# Reshaping a minibinder against a TetR family regulator

The binder covered a mostly helical surface of a regulatory TetR family protein from Reinekea marinisedimentorum, where aromatic and aliphatic side chains lie among serines, threonines and a few charges. The 63-residue minibinder met this surface with its first and third helices. All structures and outcomes here came from computer prediction, and no binding was measured.

Target sequence: MYRNSTDKRVIHSAEALYNAVLELMDEKEFDKIGIKEVCEKAGIGRATFYRNFDYVDDILRFATNQHFEQLHEATCNMAPDIDTSAEIKIFFDFWVARGDLLNALYKAHRWQIFGEMFFAASQIKMQEKLERFGLNEVQYVYFHNSIQLSISTTLHTWLERNRKESSDDLVKLFELPFEMFAKMKS

Starting binder: MSIRNEILLNQLEAFIPMFMVLAGVTDEEADRLLRDFDEAPEEDKEEAFKDAFGYMMDKYQSQ

Co-folded model of the target and the binder:
């Protein structure tokens, strides 16, 4: 677990460590990367590492959290009545543009980190979304789970295919769920 | 299977549980919808997807 996620000194250190992890992953499997070599490559003392982190995995968790915070900042002022297709496009545009992080999670066999943080991020505006879609809590939970699974699986498949598809290519495949959203409101 | 059809299958699998709960889609219906998709030729899988999703939406809306 990461510590002090808003401290600029911690963020700077975590970015250096993250870049070092990416470079080391070009040479060896993630599970063989040690704390000492990450710190050496990042120019970060091991004492500084242990002040904020426990394991190499925590570098990826911190980076993933920072990306979800950036997504929140990019979407926190969206109108409650934004079209669902526009909302999905924003999500795919964001993650396709940041595919290096997702690919690192995929190659490290840590895709679960993305899923856990995606689920946590989506809980923030539940009451607003219940009202927006005219759904009770049971309906929302199942709808939300289905959408999240579909998005996560799509990104995972995209990574397996070496990121060949554009965000627009991926968004087109959500056309029927978009239509379903509209019908559920009425 | 092409990427397009792989993603369509993933969507069908992701949404069937929702319709089982919210529209009363039965285990037999879910199995049939998946079998129809699986057995459809590659060039027909998008139509099989639309038929399956349409069936479930019709059931949901008829409540």
């Amino acid at each position: 677990m990461y510590r002090n996620s808003t401290d600029k000194r911690v963020i700077h250190s975590a970015e250096a460590l993250y870049n070092a992890v990416l470079e080391l992953m070009d040479e060896k499997e993630f599970d063989k990367i040690g704390i000492k070599e990450v710190c050496e490559k990042a120019g970060i003392g091991r004492a500084t590492f242990y002040r904020n982190f426990d394991y190499v995995d925590d570098i990826l968790r911190f980076a993933t959290n920072q990306h979800f915070e950036q997504l929140h900042e990019a979407t926190c002022n969206m109108a409650p009545d934004i079209d669902t297709s526009a909302e999905i496009k924003i999500f795919f545009d964001f993650w396709v543009a940041r595919g290096d992080l997702l690919n690192a999670l995929y190659k490290a066999h840590r895709w679960q980190i993305f899923g856990e943080m995606f689920f946590a991020a989506s809980q923030i505006k539940m009451q607003e979304k219940l009202e927006r879609f005219g759904l009770n809590e049971v309906q929302y939970v199942y709808f939300h789970n289905s959408i999240q699974l579909s998005i996560s699986t799509t990104l995972h498949t995209w990574l397996e295919r070496n990121r060949k598809e554009s965000s627009d290519d991926l968004v087109k495949l959500f056309e029927l769920p978009f239509e379903m959203f509209a019908k559920m409101k009425s | 299977m092409s990427i397009r059809n792989e993603i369509l299958l993933n969507q069908l699998e992701a949404f069937i549980p929702m319709f089982m709960v919210l529209a009363g889609v039965t285990d037999e219906e879910a199995d049939r919808l998946l079998r129809d998709f699986d057995e459809a030729p590659e060039e027909d899988k998008e139509e099989a997807f639309k038929d399956a999703f349409g069936y479930m939406m019709d059931k949901y809306q008829s409540q």

Swaps always refer to the binder, and each trial was built on and compared with the running best.

## Trial 1: L8Y, Q11R and Y60F

Leu8 had no steady target contact, Gln11 hydrogen-bonded to the backbone of target Leu173, and Tyr60 rested on target Met184. The modelled interface deteriorated sharply, leaving no reliable pose. Arginine may have been too long for position 11, though the three swaps could not be separated.

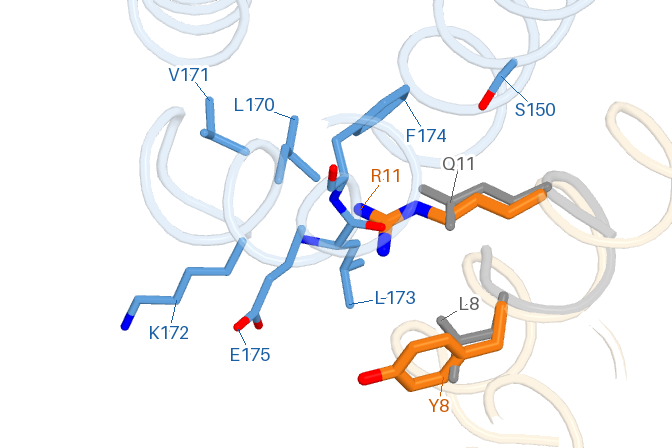
Q11R and L8Y on the earlier pose near target Ser150 and Leu173, with old side chains gray, new ones orange and target residues blue. Throughout, dashed lines are the polar contacts of just the one model drawn; some don't hold up in repeat predictions, and the text doesn't count them.

## Trial 2: F19V and Y60G

Phe19 lay against target Met180, and Tyr60 against target Met184. Predicted affinity fell steeply, and the binder could not be placed with confidence. Both swaps removed an aromatic ring, and glycine may also have loosened helix 3.

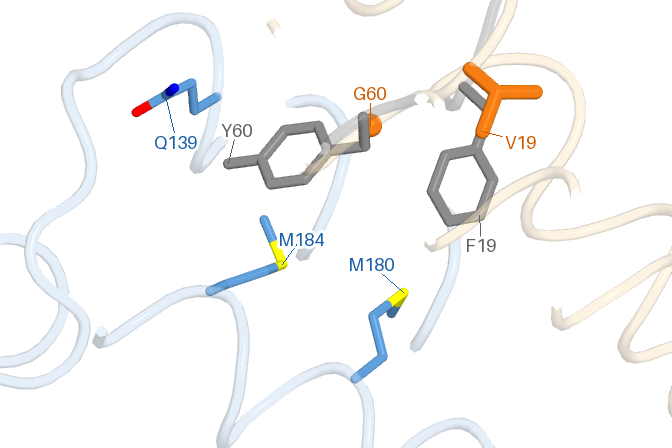
Y60G and F19V on the earlier pose, with target Gln139, Met180 and Met184.

## Trial 3: F19A and L22N

Phe19 touched target Met180, while Leu22 touched target Gln139. The pair was predicted to be very harmful, and no dependable pose emerged. Lost hydrophobic bulk at either site was a plausible cause.

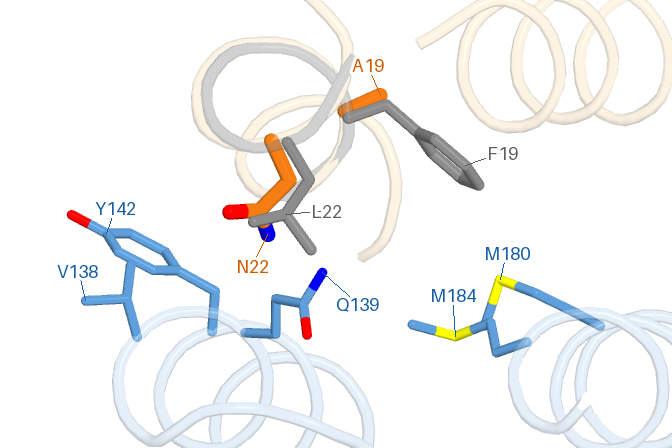
L22N and F19A on the earlier pose, near target Gln139, Tyr142 and Met180.

## Trial 4: E6R, Q11H and Q61K

Glu6 sat near the like charge of target Glu160, Gln11 bonded to the target's Leu173 backbone, and Gln61 grazed target Lys183. The modelled interface improved greatly, making this the running best.

Arg6 formed a salt bridge with Glu160, His11 packed against target Pro177 and Phe178, and Lys61 made no steady contact. The pose shifted, bringing binder Arg4 from target Leu173 to Leu176 and binder Ile7 onto Pro177. Turning repulsion into attraction probably helped, although no swap was tested alone.

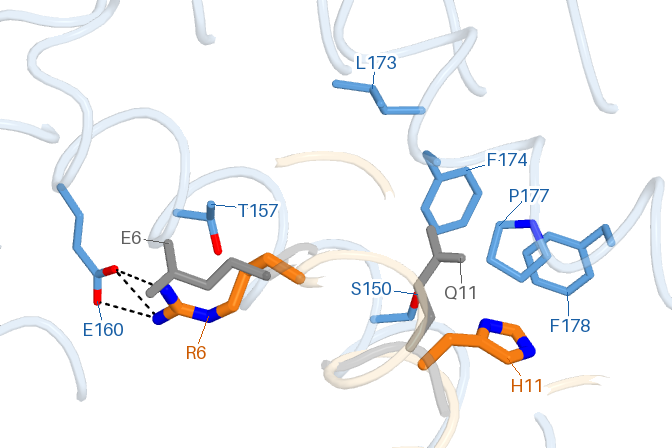
Q11H and E6R with target Glu160, Pro177 and Phe178.

## Trial 5: I3V, N10S and F53M

Ile3 contacted target Arg161, Glu165 and Leu173. Asn10 lay on target Thr153 and hydrogen-bonded to Thr157, while Phe53 met target Phe181. Predicted affinity dropped heavily, with no trustworthy pose. The shorter valine and serine may have fallen short of their partners, and methionine gave up a contact between rings.

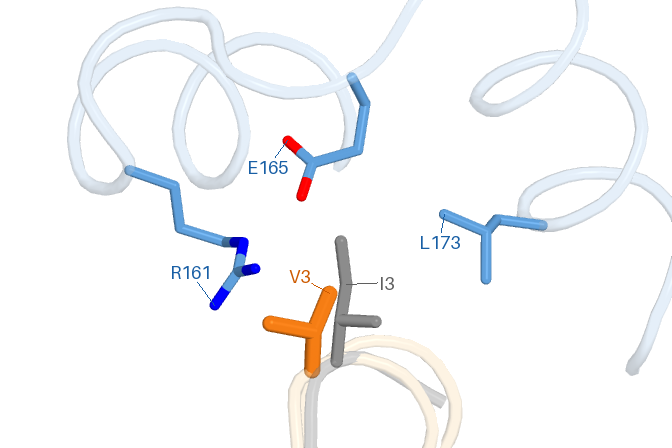
I3V on the earlier pose, beside target Arg161, Glu165 and Leu173.

## Trial 6: R4L and F15Y

Arg4 leaned on target Leu176, and Phe15 nestled among target Phe143, Ser146, Ile147 and Phe178. The modelled interface deteriorated severely, and the pose became uncertain. That largely nonpolar pocket may have had no room for a hydroxyl, though R4L could also have contributed.

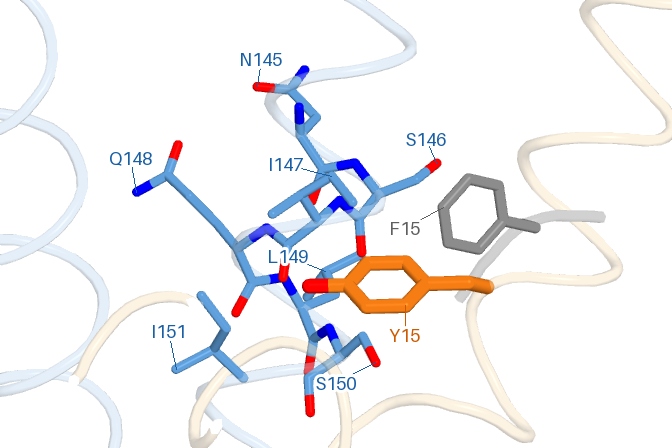
F15Y on the earlier pose, near target Ser146, Ile147 and Ser150.

## Trial 7: M20K and L33F

Neither Met20 nor Leu33, in helix 2, touched the target steadily. The swaps were predicted to be helpful, and both entered the running best. Lys20 and Phe33 also stayed clear of the target, so contacts did not explain the gain. An effect on the binder's own fold was possible.

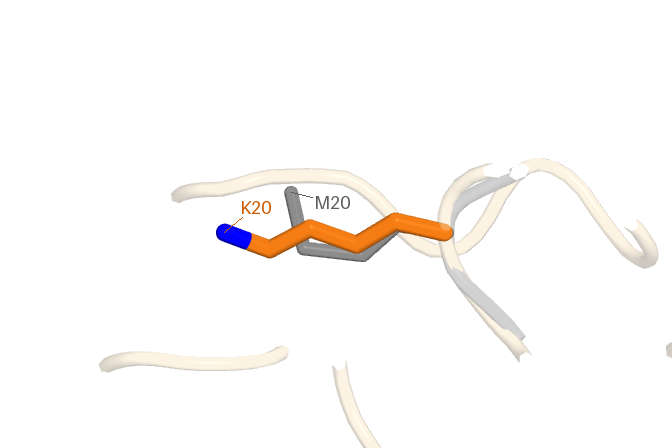
M20K, with no target residue near enough to draw.

## Trial 8: L8E and M18Q

Leu8 by now lay against target Leu176, Pro177 and Met180, and Met18 against target Tyr142 and Phe143. Predicted affinity fell a long way, and no convincing pose remained. Both swaps put polar groups on hydrophobic patches, where shedding water was probably costly.

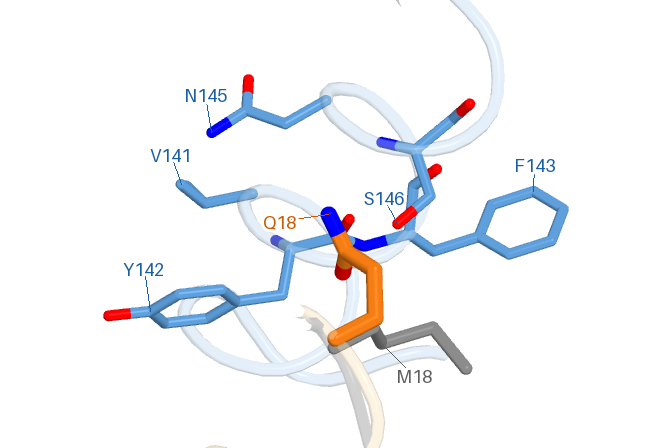
M18Q on the earlier pose, beside target Tyr142 and Phe143.

## Trial 9: H11M, L22F and E46D

His11 at this stage hydrogen-bonded to target Ser150 and touched Phe174, Pro177 and Phe178. Leu22 met target Gln139, and Glu46 met target Met180. The combination was predicted to be harmful.

Met11 kept the same neighbours but lost the hydrogen bond. Phe22 added target Val138 and Tyr142, and Asp46 stayed on Met180. The missing bond may have outweighed the extra packing.

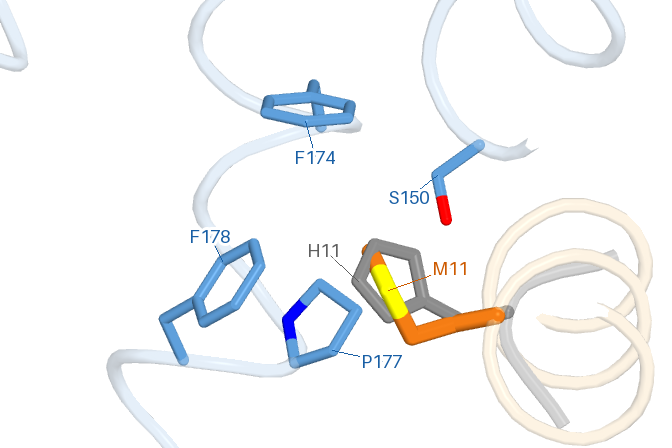
H11M among target Ser150, Phe174, Pro177 and Phe178.

## Trial 10: N10F, F15M and M18Q

Asn10 hydrogen-bonded to target Thr157 and the backbone of Thr153. Phe15 filled its pocket by target Phe143 and Phe178, and Met18 covered target Tyr142 and Phe143. The modelled interface deteriorated badly, without a credible pose. Phenylalanine could not supply asparagine's side-chain bonds, and the other swaps probably weakened the aromatic patch.

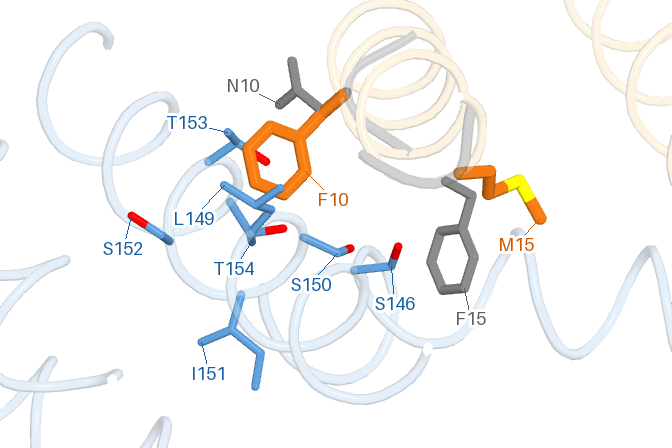
N10F and F15M on the earlier pose, near target Ser146, Ser150 and Thr153.

## Trial 11: R4M and K61F

Arg4 rested on target Leu176, while Lys61 only brushed target Phe181. Predicted affinity fell markedly.

Met4 touched target Leu173 and Leu176, and Phe61 reached target Val138, Tyr142 and Met184. The pose shifted, gaining some contacts but separating binder Leu8 from target Pro177 and binder His11 from target Phe178. The new hydrophobic contacts may have drawn helix 1 out of a better fit.

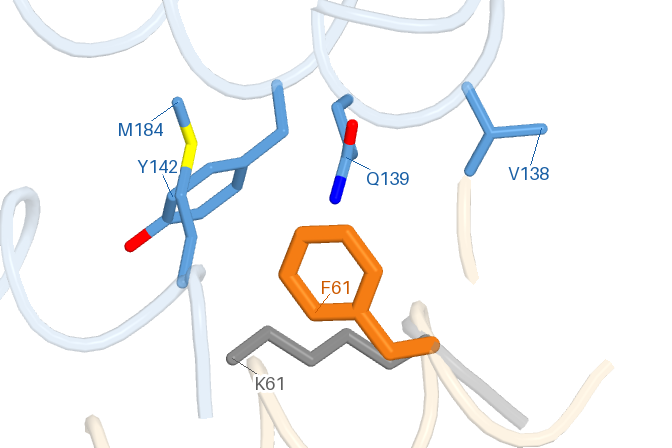
K61F with target Val138, Tyr142 and Met184, the old binder laid onto the new pose.

## Trial 12: H11N and K50L

His11 bonded to target Ser150 and packed against Phe174, Pro177 and Phe178, while Lys50 lay on target Met180. Predicted affinity rose, and both swaps were carried forward.

Asn11 kept the Ser150 bond and the Pro177 contact but left both phenylalanines. Leu50 spanned target Met180 and Met184, a natural setting for a nonpolar side chain. Taken with the methionine variant, this suggested that hydrogen bonding mattered more than bulk at position 11, though Leu50 may have supplied the gain.

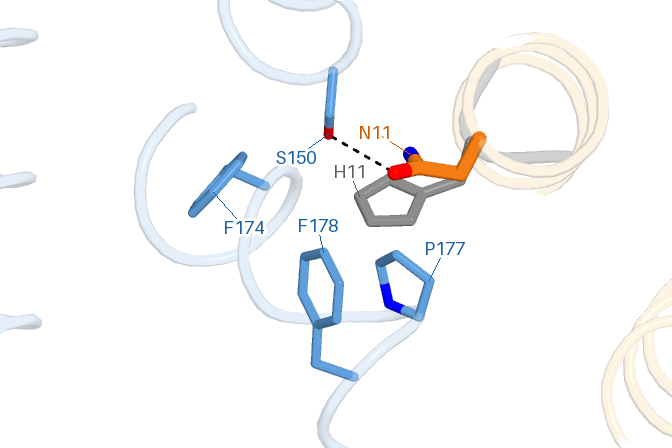
H11N with target Ser150, Phe174, Pro177 and Phe178.

## Trial 13: R6K and L22A

Arg6 held the salt bridge to target Glu160, and Leu22 sat on target Gln139. The modelled interface deteriorated.

Lys6 only skimmed target Thr157 and Glu160. Ala22 still touched Gln139, but binder Tyr60 lost its hydrogen bond to that residue. Positive charge alone seemed insufficient at position 6, perhaps because the bridge needed arginine's reach.

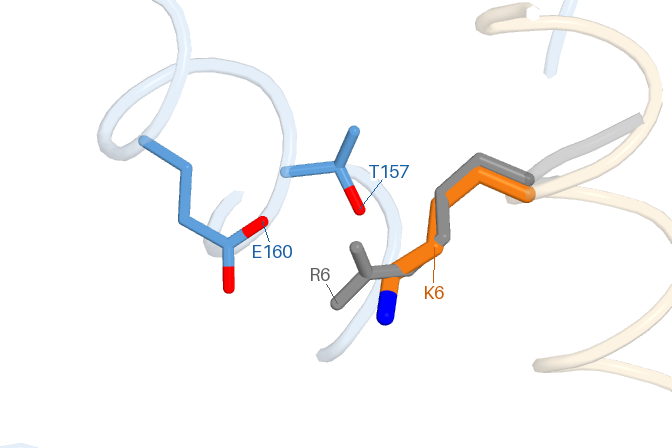
R6K beside target Thr157 and Glu160.

## Trial 14: F15Y and L22H

Phe15 occupied the pocket of target Phe143, Ser146, Ile147 and Phe178, and Leu22 contacted target Gln139. These swaps were predicted to be strongly harmful, and the pose was unresolved. This second loss with Tyr15 strengthened the suspicion that the pocket disfavored a hydroxyl, although His22 clouded the comparison.

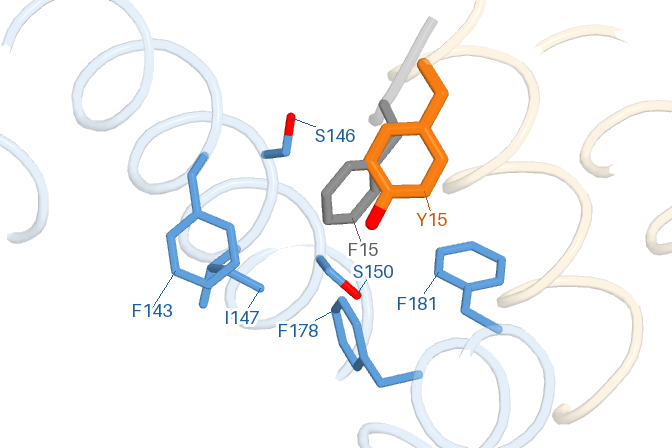
F15Y among target Phe143, Ser146, Ile147 and Phe178.

## Trial 15: I7L and L8Y

Ile7 packed against target Thr154 and Leu173, and Leu8 against target Leu176, Pro177 and Met180. Predicted affinity fell sharply.

Leu7 kept both partners, whereas Tyr8 retained only Leu176. Binder Ile3 also lost target Thr157, and binder Leu50 lost target Met184, despite small gains elsewhere. The tyrosine ring probably fitted this patch less closely than leucine had.

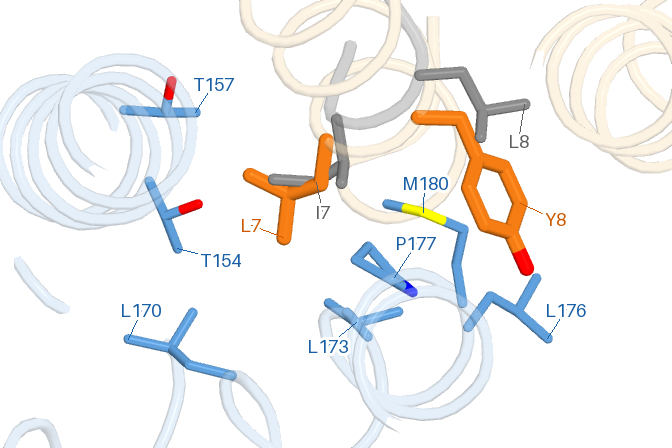
I7L and L8Y with target Thr154, Leu173, Leu176, Pro177 and Met180.

## Trial 16: I3Y and I7L

Ile3 was tucked among target Thr157, Arg161, Glu165 and Leu173, with Ile7 on target Thr154 and Leu173. The modelled interface deteriorated greatly, and no pose could be trusted. Tyrosine may have crowded the site, but I7L appeared in two large losses and could not be cleared.

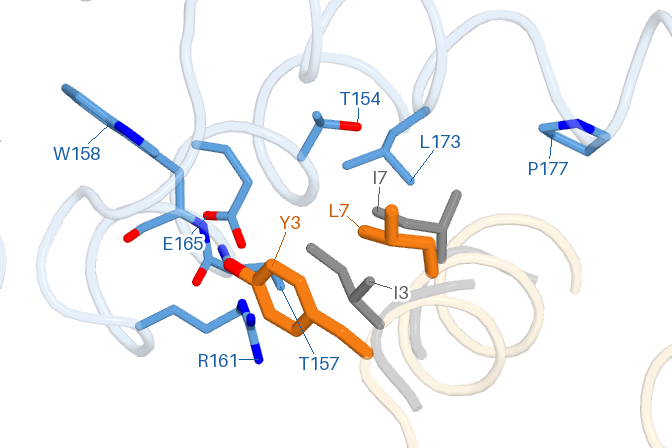
I3Y and I7L on the earlier pose, near target Thr154, Arg161, Glu165 and Leu173.

## The resulting design

The best design came from trial 12 and differed from the start by E6R, Q11N, M20K, L33F, K50L and Q61K. Its interface was confidently modelled, and its predicted affinity was far higher than at the start.

Final binder: MSIRNRILLNNLEAFIPMFKVLAGVTDEEADRFLRDFDEAPEEDKEEAFLDAFGYMMDKYKSQ

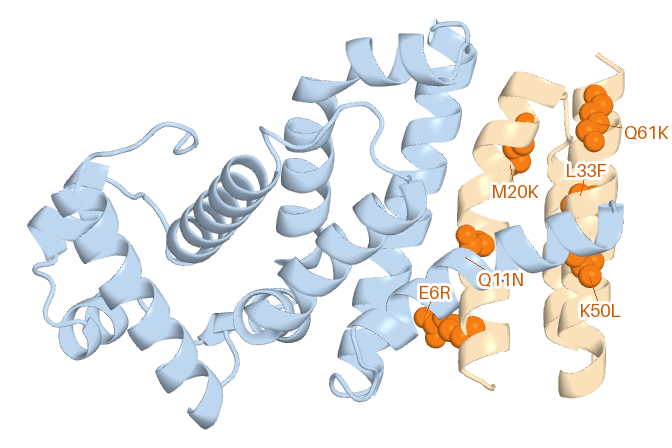
The final complex, with the target pale blue, the binder pale orange and the changed side chains as orange spheres.

## What this target wants from a binder

Every trial combined swaps, so single-position preferences remain inferences. The predictions favored hydrophobic anchors along binder helix 1: isoleucines at 3 and 7 by target Leu173, Leu8 on target Leu176, Pro177 and Met180, Phe15 in the pocket by target Phe143 and Phe178, Met18 on target Tyr142 and Phe143, and Leu22 on target Gln139.

Between these anchors, they favored matched polar groups: Arg6 for target Glu160, Asn10 for target Thr157, and a compact hydrogen-bonding residue such as Asn11 for target Ser150. On helix 3, Leu50, Phe53 and Met57 covered the target's Met180, Phe181 and Met184, while Tyr60 bonded to target Gln139.

The predictions argued against an acid facing Glu160, polar side chains at binder positions 8 and 18, tyrosine at 3, 8 or 15, and nonpolar replacements at 10 and 11. Extra hydrophobic contacts, as with Phe22 and Phe61, did not guarantee a better modelled interface.